Design Notes: A Minibinder Against a HigA Family Antidote Protein

Target, the HigA family addiction module antidote protein from Bacteria: MSKSSTTTNGPVNRLPPVHPGEVLREELKERGLTASALSRALDVPVTRVTDVLNGRRGVTADTALRLARFFGGSPQFWLNLQQSHDLKVAEAKAGDVIRKRVRPAA
Starting binder, a 67-residue minibinder: MEELKEKEKELKSNLRMVKFMLEVAEEYMDDPVVKEVVKSLLEEFMFPLEDELIEVLKMMKAERERQ

This is the structural model for those sequences.
Amino acid sequence: MSKSSTTTNGPVNRLPPVHPGEVLREELKERGLTASALSRALDVPVTRVTDVLNGRRGVTADTALRLARFFGGSPQFWLNLQQSHDLKVAEAKAGDVIRKRVRPAA
Amino acid sequence: MEELKEKEKELKSNLRMVKFMLEVAEEYMDDPVVKEVVKSLLEEFMFPLEDELIEVLKMMKAERERQ
Repeated sequence: MSKSSTTTNGPVNRLPPVHPGEVLREELKERGLTASALSRALDVPVTRVTDVLNGRRGVTADTALRLARFFGGSPQFWLNLQQSHDLKVAEAKAGDVIRKRVRPAA
Repeated sequence: MEELKEKEKELKSNLRMVKFMLEVAEEYMDDPVVKEVVKSLLEEFMFPLEDELIEVLKMMKAERERQ
């Protein structure tokens, strides 16, 4: 997790999350890399890469470490994108139930 | 939107520069203490840029969805 002031959904709570696959697609486009080439560079099955690109699979810590190693930057960049997405989905699905059934601690 | 796209480009350019500097430090610095200090300083610049890029990407997505 970044030591900077990364928030769960950024400065405006209404902003939509960006799935890491969207960012990865743009990165591949900019570099002229195929999913197959990336899978070889990351040493993972190509289906792991294509599933992330298409939003079918999230970025795990292992994938984030490999992406950060290959592209540079921090693994937290990828994990923060994933966490924002997951939190937004969970809030939409169960937020009202959670607010009704889980009480804040005294 | 055009201002957000320009901000995205600026952030990505700055990130490429810091990432290159980190790569150079890792490859060319032998003293582990000095290397760690230099890397820590570079990360002090990198982490806020990454955070800001995430926010810009969210704003761009929100603007696209408004259409």

Every structure and every effect on binding below is a computed, presumably reasonable guess from a structure prediction model; nothing was measured.

1. Trial 1 combined L57E + K58R in helix 2 of the binder. In the starting sequence, L57 made only slight contact with the target's V18 and V23, while K58 packed against the target's L15 and hydrogen-bonded to its S84. The short version for L57E + K58R: likely much worse binding. The model could not place the variant reliably, so its contacts cannot be read. A charge at 57, facing two valines, may have contributed, but the pair was not separated. The starting sequence remained the parent sequence.

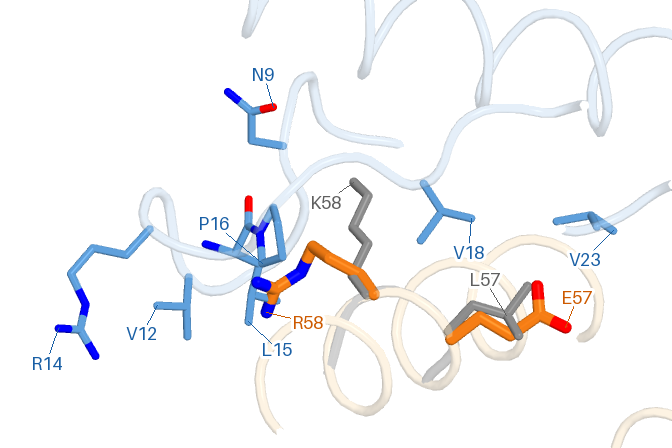
L57E and K58R laid onto the earlier design's pose, near the target's L15, V18 and V23, with old side chains gray, new ones orange and target residues blue. In every panel, a dashed line is a polar contact in that particular model; the text follows the consensus of the predictions, so the two can differ.

2. Trial 2 introduced L53P + A62L, also in helix 2. L53 packed on the target's F77, and A62 on its P16. Probably, L53P + A62L left the binder binding the target much less tightly. No dependable pose came back. Proline tends to break helices, which is a plausible cause, though the larger side chain at 62 was not tested separately. The parent sequence was unchanged.

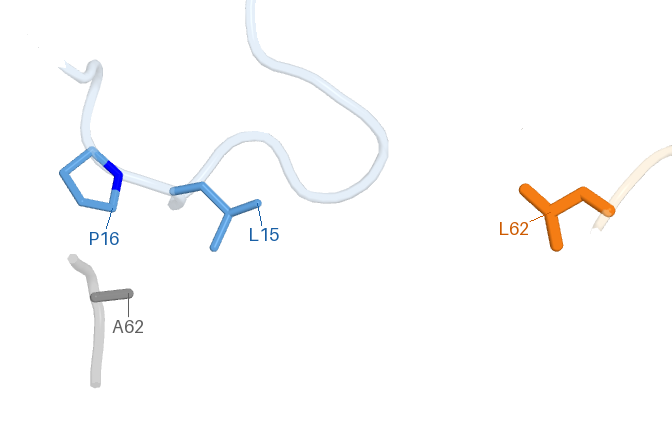
A62L laid onto the earlier design's pose, with the target's L15 and P16.

3. Trial 3 paired F47A + K58Q. F47 packed on the target's S74; K58 packed on L15 and hydrogen-bonded to S84. Once F47A + K58Q was introduced, the binder was predicted to become a tighter binder. A47 had no steady contact with the target, whereas Q58 kept both of the lysine's contacts and added packing on V18. A neutral, polar side chain may suit this mixed surface, but the share of each mutation is unknown. Both were carried into the new parent sequence.

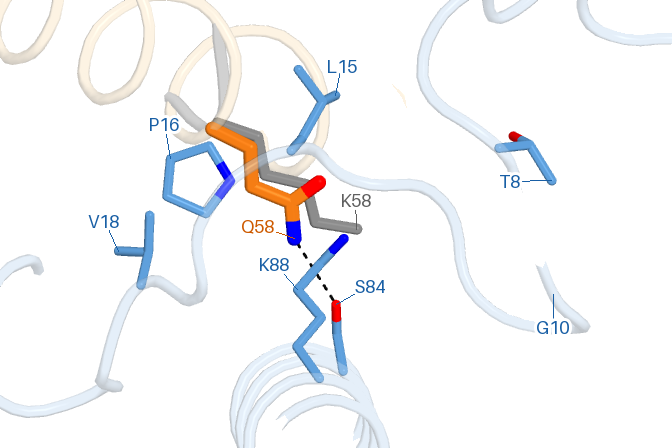
K58Q beside the target's L15, V18 and S84.

4. Trial 4 tested K61I + E65Y. In the new parent sequence, K61 packed on the target's P16, V18 and E22, hydrogen-bonded to the backbone of P17 and formed a salt bridge with E22. E65 packed on P16. Per the model, K61I + E65Y probably impaired recognition of the target. I61 kept only the packing on V18 and E22. Y65 packed on and hydrogen-bonded to E22, and the binder shifted: A62 gained packing on L15 and R64 a salt bridge with E26, while I54 lost N80 and Q58 lost L15. Losing the lysine's charge opposite E22 probably hurt. The parent sequence stood.

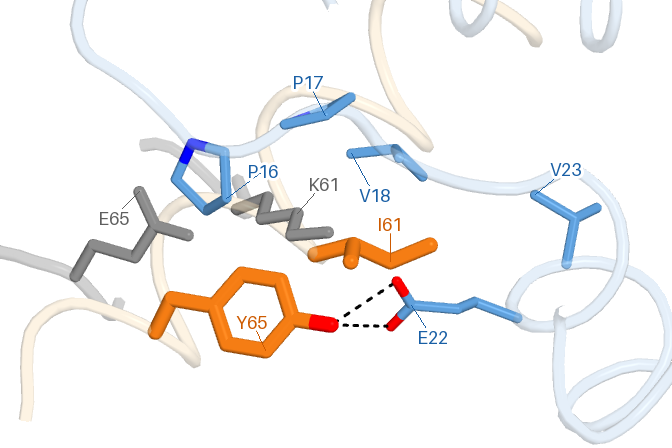
K61I and E65Y near the target's P16, V18 and E22.

5. Trial 5 made L57M + K61Q. L57 still only grazed the target's V18 and V23; K61 had the packing, backbone hydrogen bond and salt bridge described in trial 4. If the binder underwent L57M + K61Q, its complex with the target would be expected to form less readily. M57 gained packing on V23 and F77, and Q58 a hydrogen bond to N13, but Q61 retained only its packing on P16 and V18. The missing salt bridge to E22 is the likeliest cost. Neither mutation was kept.

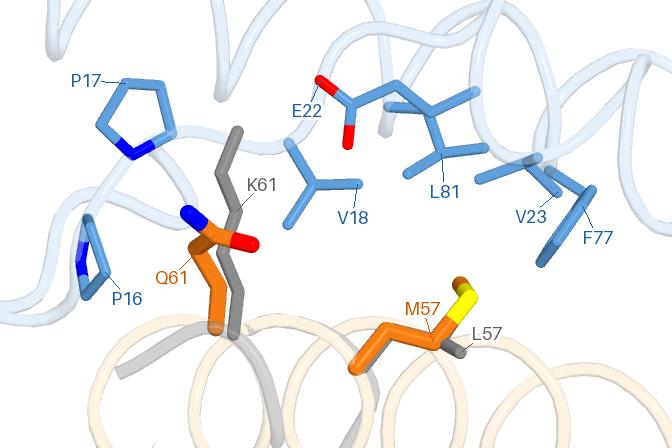
L57M and K61Q with the target's P16, V18, E22, V23 and F77.

6. Trial 6 changed E3A + E6R in helix 1 of the binder, where neither glutamate had a steady contact with the target. The short version for E3A + E6R: likely no real change. The new residues had no steady contact either, which fits the flat result even though E6R reversed a charge. The parent sequence was retained.

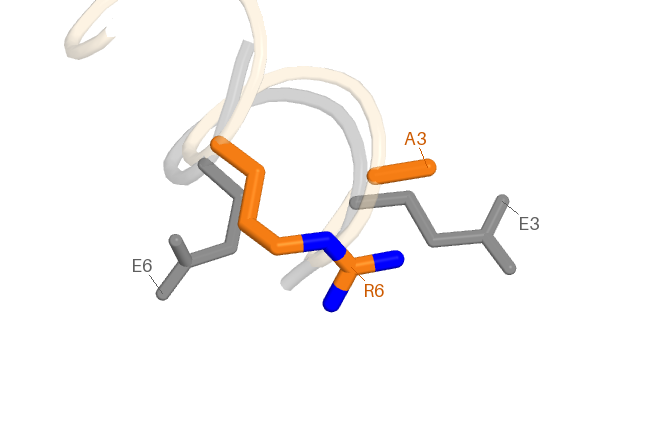
E3A and E6R, with no target residue close enough to be drawn.

7. Trial 7 combined I54V + E55N. I54 packed on the target's F77, N80 and L81, while E55 only brushed L15. Probably, I54V + E55N left the binder binding the target less tightly. V54 held F77 and L81 but lost N80; N55 still only brushed L15, and K61 added packing on P17. Valine's smaller side chain probably filled the site less well. The parent sequence did not change.

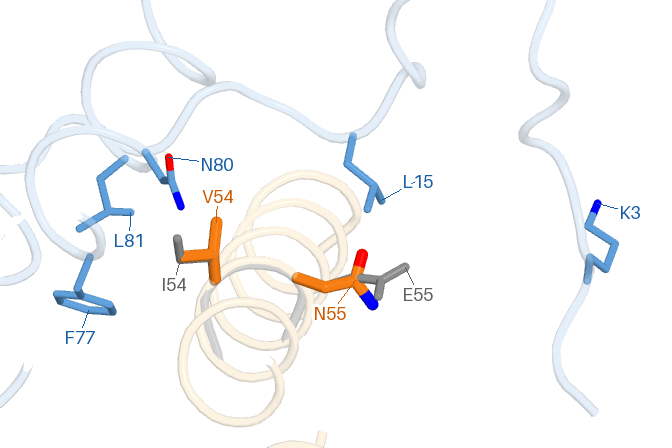
I54V and E55N near the target's L15, F77, N80 and L81.

8. Trial 8 brought in Q58I + M59Q. Q58 packed on the target's L15 and V18 and hydrogen-bonded to S84; M59 packed on L15. Once Q58I + M59Q was introduced, the binder was predicted to become a weaker binder. I58 kept the packing but not the hydrogen bond, and Q59 had no steady contact. Position 58 had lost its polar group and position 59 its greasy one, a likely double cost. Both mutations were dropped.

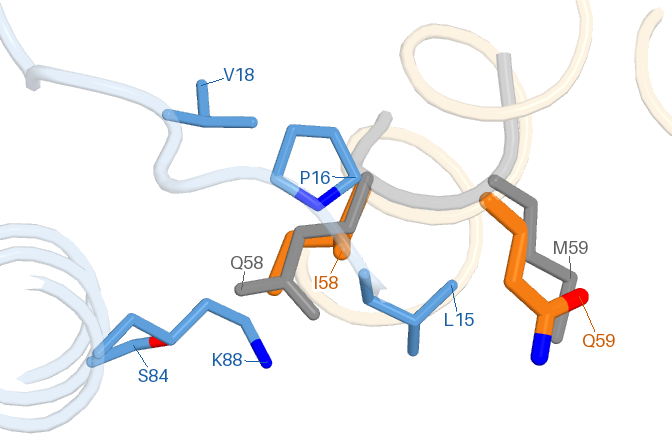
Q58I and M59Q beside the target's L15, V18 and S84.

9. Trial 9 tested E50K + E65R. E50 hydrogen-bonded to both the backbone and the side chain of the target's S74 and packed on F77; E65 packed on P16. Per the model, E50K + E65R probably impaired recognition of the target severely. The predicted placement was too uncertain to interpret. Both mutations reversed a charge, and the one at 50 replaced a residue with several contacts, but the damage cannot be assigned to either. The parent sequence remained.

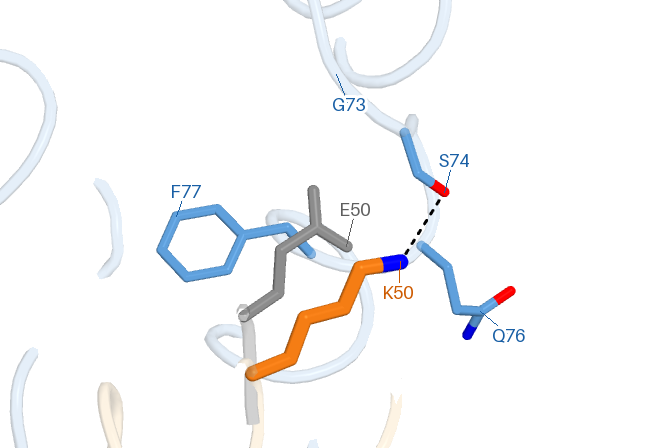
E50K with the target's G73, S74 and F77.

10. Trial 10 made I54W + Q58Y. I54 packed on the target's F77, N80 and L81; Q58 packed on L15 and V18 and hydrogen-bonded to S84. If the binder underwent I54W + Q58Y, its complex with the target would be expected to form far less readily. The model settled on no trustworthy arrangement. Two large aromatic rings may simply have been too bulky for neighboring sites. Neither was carried forward.

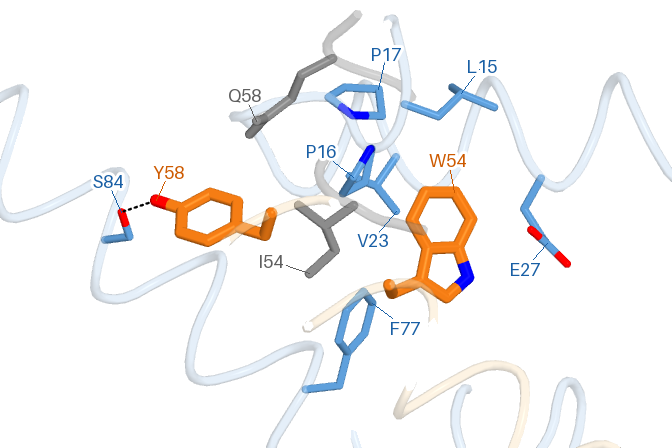
I54W and Q58Y near the target's L15, F77 and S84.

11. Trial 11 paired I54V + Q58K, the second restoring the starting residue at 58. The parent contacts at both positions were those given in trial 10. The short version for I54V + Q58K: likely much worse binding. Again the pose was unreliable. Valine is smaller than isoleucine, yet that hardly accounts for so large a drop, and K58 had been accommodated in the starting sequence. The contacts leave this result unexplained. The parent sequence was kept.

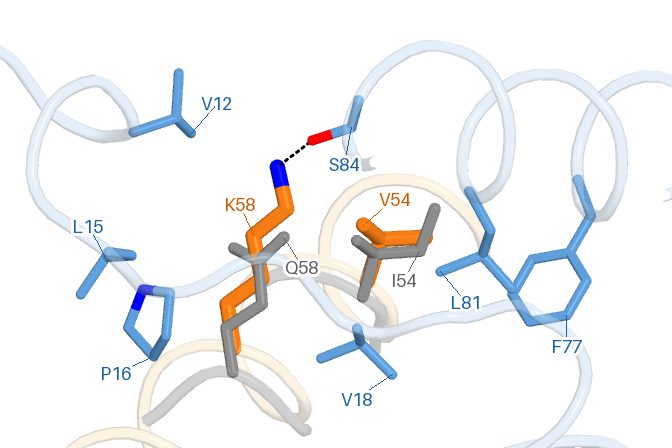
I54V and Q58K with the target's L15, V18, F77, L81 and S84.

12. Trial 12 introduced E50P + L57V. E50 held the target's S74 through two hydrogen bonds and packed on F77; L57 made slight contact with V18 and V23. Probably, E50P + L57V left the binder binding the target much less tightly. No interface could be assigned with confidence. Proline within helix 2 would be expected to disturb the helix as well as remove the glutamate, although L57V was present too. The parent sequence held.

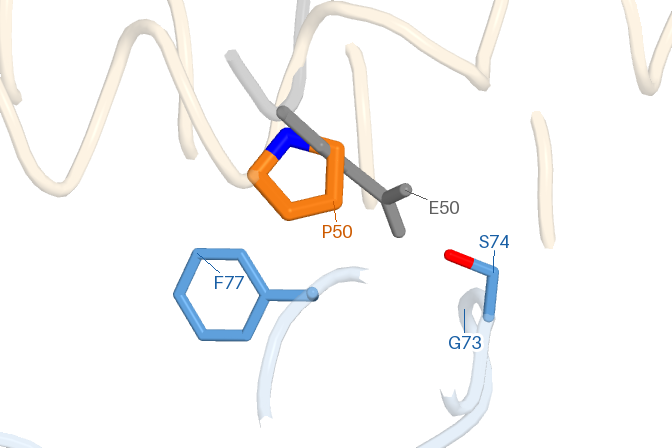
E50P laid onto the earlier design's pose, with the target's G73, S74 and F77.

13. Trial 13 combined K19H + L57Y. K19, in helix 1, packed on the target's G72 and G73; L57 barely reached V18 and V23. Once K19H + L57Y was introduced, the binder was predicted to become neither a clearly tighter nor a clearly weaker binder. H19 packed on G73 and S74, Y57 packed on V23 and F77, and K12 gained a salt bridge with E27. Against that, M46 lost G73 and E50 lost its hydrogen bond to the backbone of S74. These gains and losses may have offset each other. The parent sequence stayed in place.

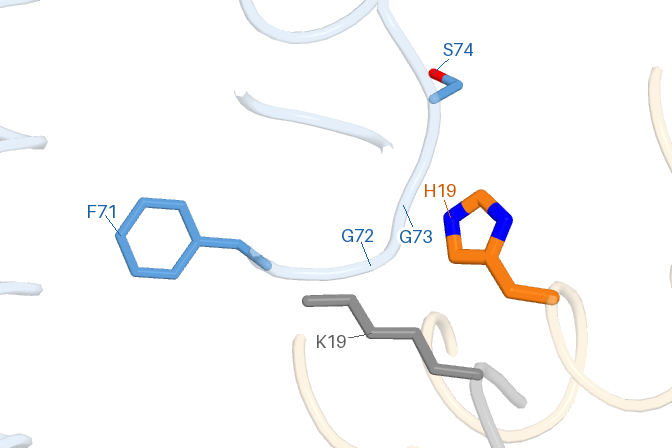
K19H near the target's G72, G73 and S74.

14. Trial 14 tested E8K + L57Y. E8, in helix 1, had no steady contact with the target, and L57 only its slight one with V18 and V23. Per the model, E8K + L57Y probably enhanced recognition of the target. K8 formed a salt bridge with E26, while Y57 packed on V23 and E26 and hydrogen-bonded to E26. K12 added salt bridges with E26 and E27, and K19 a hydrogen bond to the backbone of F71. Positive charge facing the target's glutamates is a likely reason, though the two effects were not separated. Both mutations joined the parent sequence.

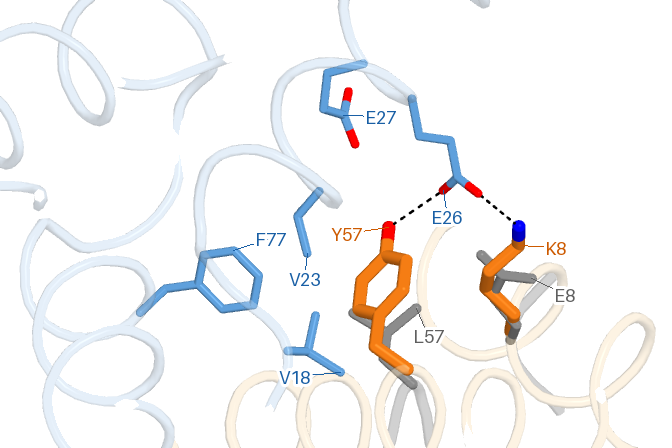
E8K and L57Y with the target's V23, E26 and E27.

15. Trial 15 made I54F + R64H. I54 packed on the target's F77, N80 and L81; R64 only skimmed E22. If the binder underwent I54F + R64H, its complex with the target would be expected to form far less readily. F54 packed on N80, L81 and S84 but no longer on F77, H64 had no steady contact, and K8 gained packing on E26. The ring may fit poorly, but these modest changes do not explain the size of the drop. The parent sequence was unchanged.

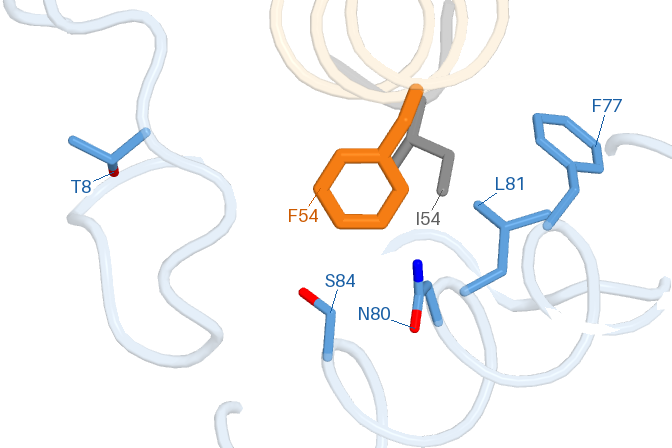
I54F near the target's F77, N80, L81 and S84.

16. Trial 16 paired M46F + I54M. M46 packed on the target's G73, and I54 on F77, N80 and L81. The short version for M46F + I54M: likely worse binding. F46 kept G73, but M54 lost F77. K8 gained a salt bridge with E30 and Y57 packing on F77, while K12 lost E26 and K19 lost both G73 and its hydrogen bond to the backbone of F71. The lost contacts probably outweighed the new ones. Neither mutation was adopted.

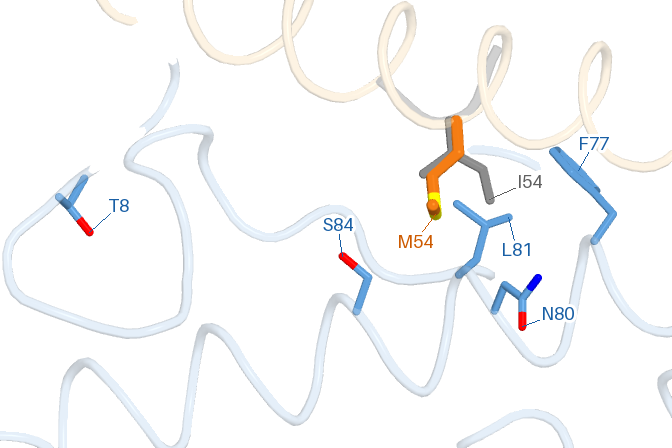
I54M with the target's F77, N80 and L81.

17. Trial 17 introduced K12R + M46Y. K12 formed salt bridges with the target's E26, E27 and E30; M46 packed on G73. Probably, K12R + M46Y left the binder binding the target less tightly. R12 kept E27 and E30 but lost E26 and lay close to the target's R31, a likely repulsion between like charges. Y46 only grazed G73 and S74. K19 exchanged its hydrogen bond to the backbone of F71 for one to that of G73 and lost its packing on G72 and G73, while K8 gained E30 and Y57 gained F77. The parent sequence persisted.

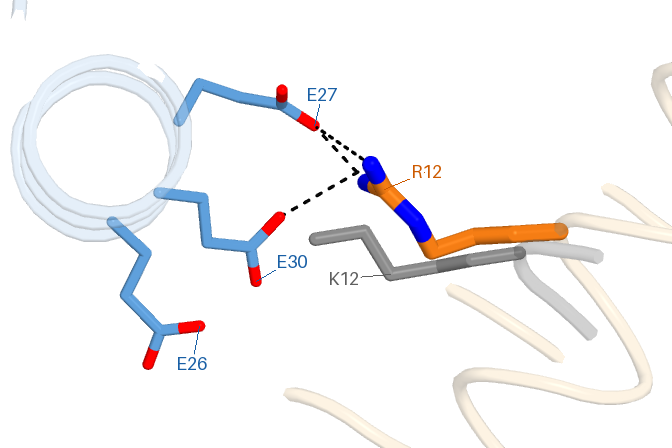
K12R facing the target's E26, E27 and E30.

18. Trial 18 changed E55L + A62Q. E55 barely met the target's L15, and A62 packed on P16. Once E55L + A62Q was introduced, the binder was predicted to become neither a clearly tighter nor a clearly weaker binder. L55 made only faint contact with N13 and L15, and Q62 packed on L15 as well as P16. The small change in contacts agrees with the flat result. The parent sequence was not replaced.

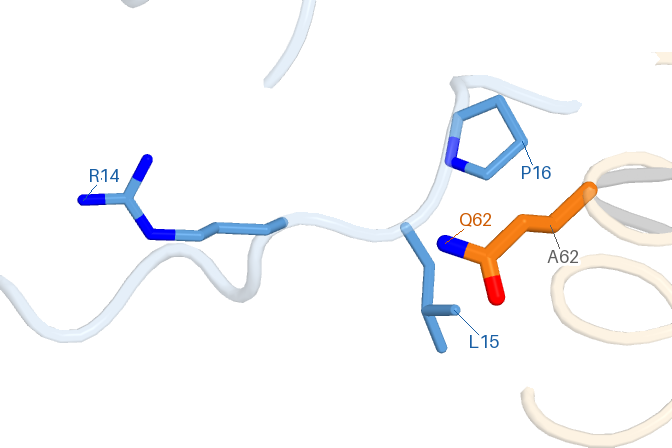
A62Q beside the target's L15 and P16.

19. Trial 19 tested Q58F + A62V. Q58 packed on the target's L15 and V18 and hydrogen-bonded to S84; A62 packed on P16. Per the model, Q58F + A62V probably impaired recognition of the target severely. F58 packed on L15, P17, V18, S84 and K88, and V62 on L15 and P16, but the hydrogen bond to S84 was gone, as were K12's salt bridge with E26 and M59's packing on L15. More packing at 58 evidently did not compensate, perhaps because the ring is bulky and nonpolar. The parent sequence from trial 14 remained.

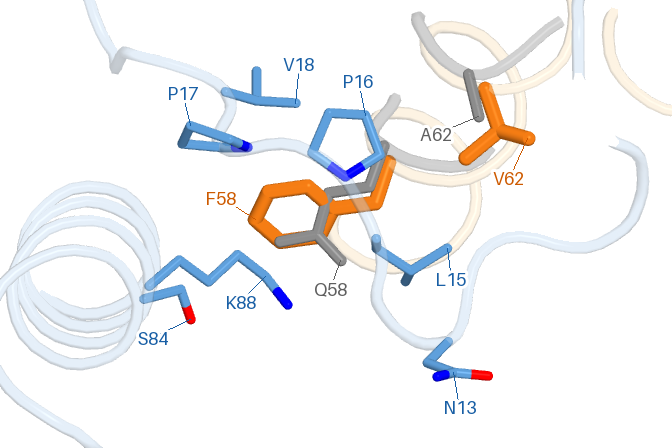
Q58F and A62V with the target's L15, P16, V18, S84 and K88.

The best design overall was therefore the one from trial 14, carrying F47A + K58Q + E8K + L57Y, and it was predicted to bind far better than the starting sequence.
Final binder: MEELKEKKKELKSNLRMVKFMLEVAEEYMDDPVVKEVVKSLLEEFMAPLEDELIEVYQMMKAERERQ

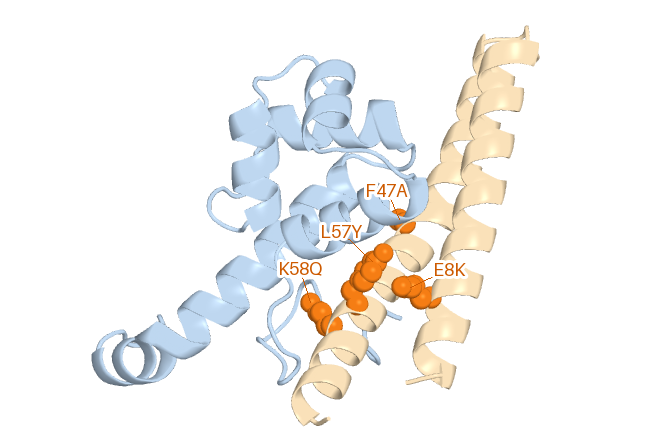
The whole final complex, target pale blue and binder pale orange, with the side chains that differ from the start as orange spheres.

What this target wants from a binder, as far as the predictions go, is positive charge on one side and a closely fitted, partly polar helix on the other. In helix 1, lysines at 8 and 12 face the target's E26, E27 and E30. K19 lies along F71, G72 and G73, where histidine was roughly tolerated alongside L57Y.

In helix 2, the predictions favor K61, which pairs with E22; both trials that replaced it did worse. They favor glutamate at 50, which holds S74, and isoleucine at 54, against F77, N80 and L81. Every replacement at 54, smaller or larger, came with a loss, though always beside a second mutation. Position 58 favors glutamine, which packs on L15 and V18 while bonding to S84; isoleucine and the aromatics fared worse there, again in pairs. Tyrosine at 57 looks useful near V23 and E26, but its benefit appeared only together with E8K. M59 offers a greasy contact for L15, and M46 a modest one for G73.

The predictions advise against proline inside helix 2, charge reversal at 50 and bulky rings at 54 or 58. At 62, alanine or glutamine seems safer than leucine or valine, with the same doubt about paired mutations. Positions 3 and 6, which do not touch the target, appear free to vary.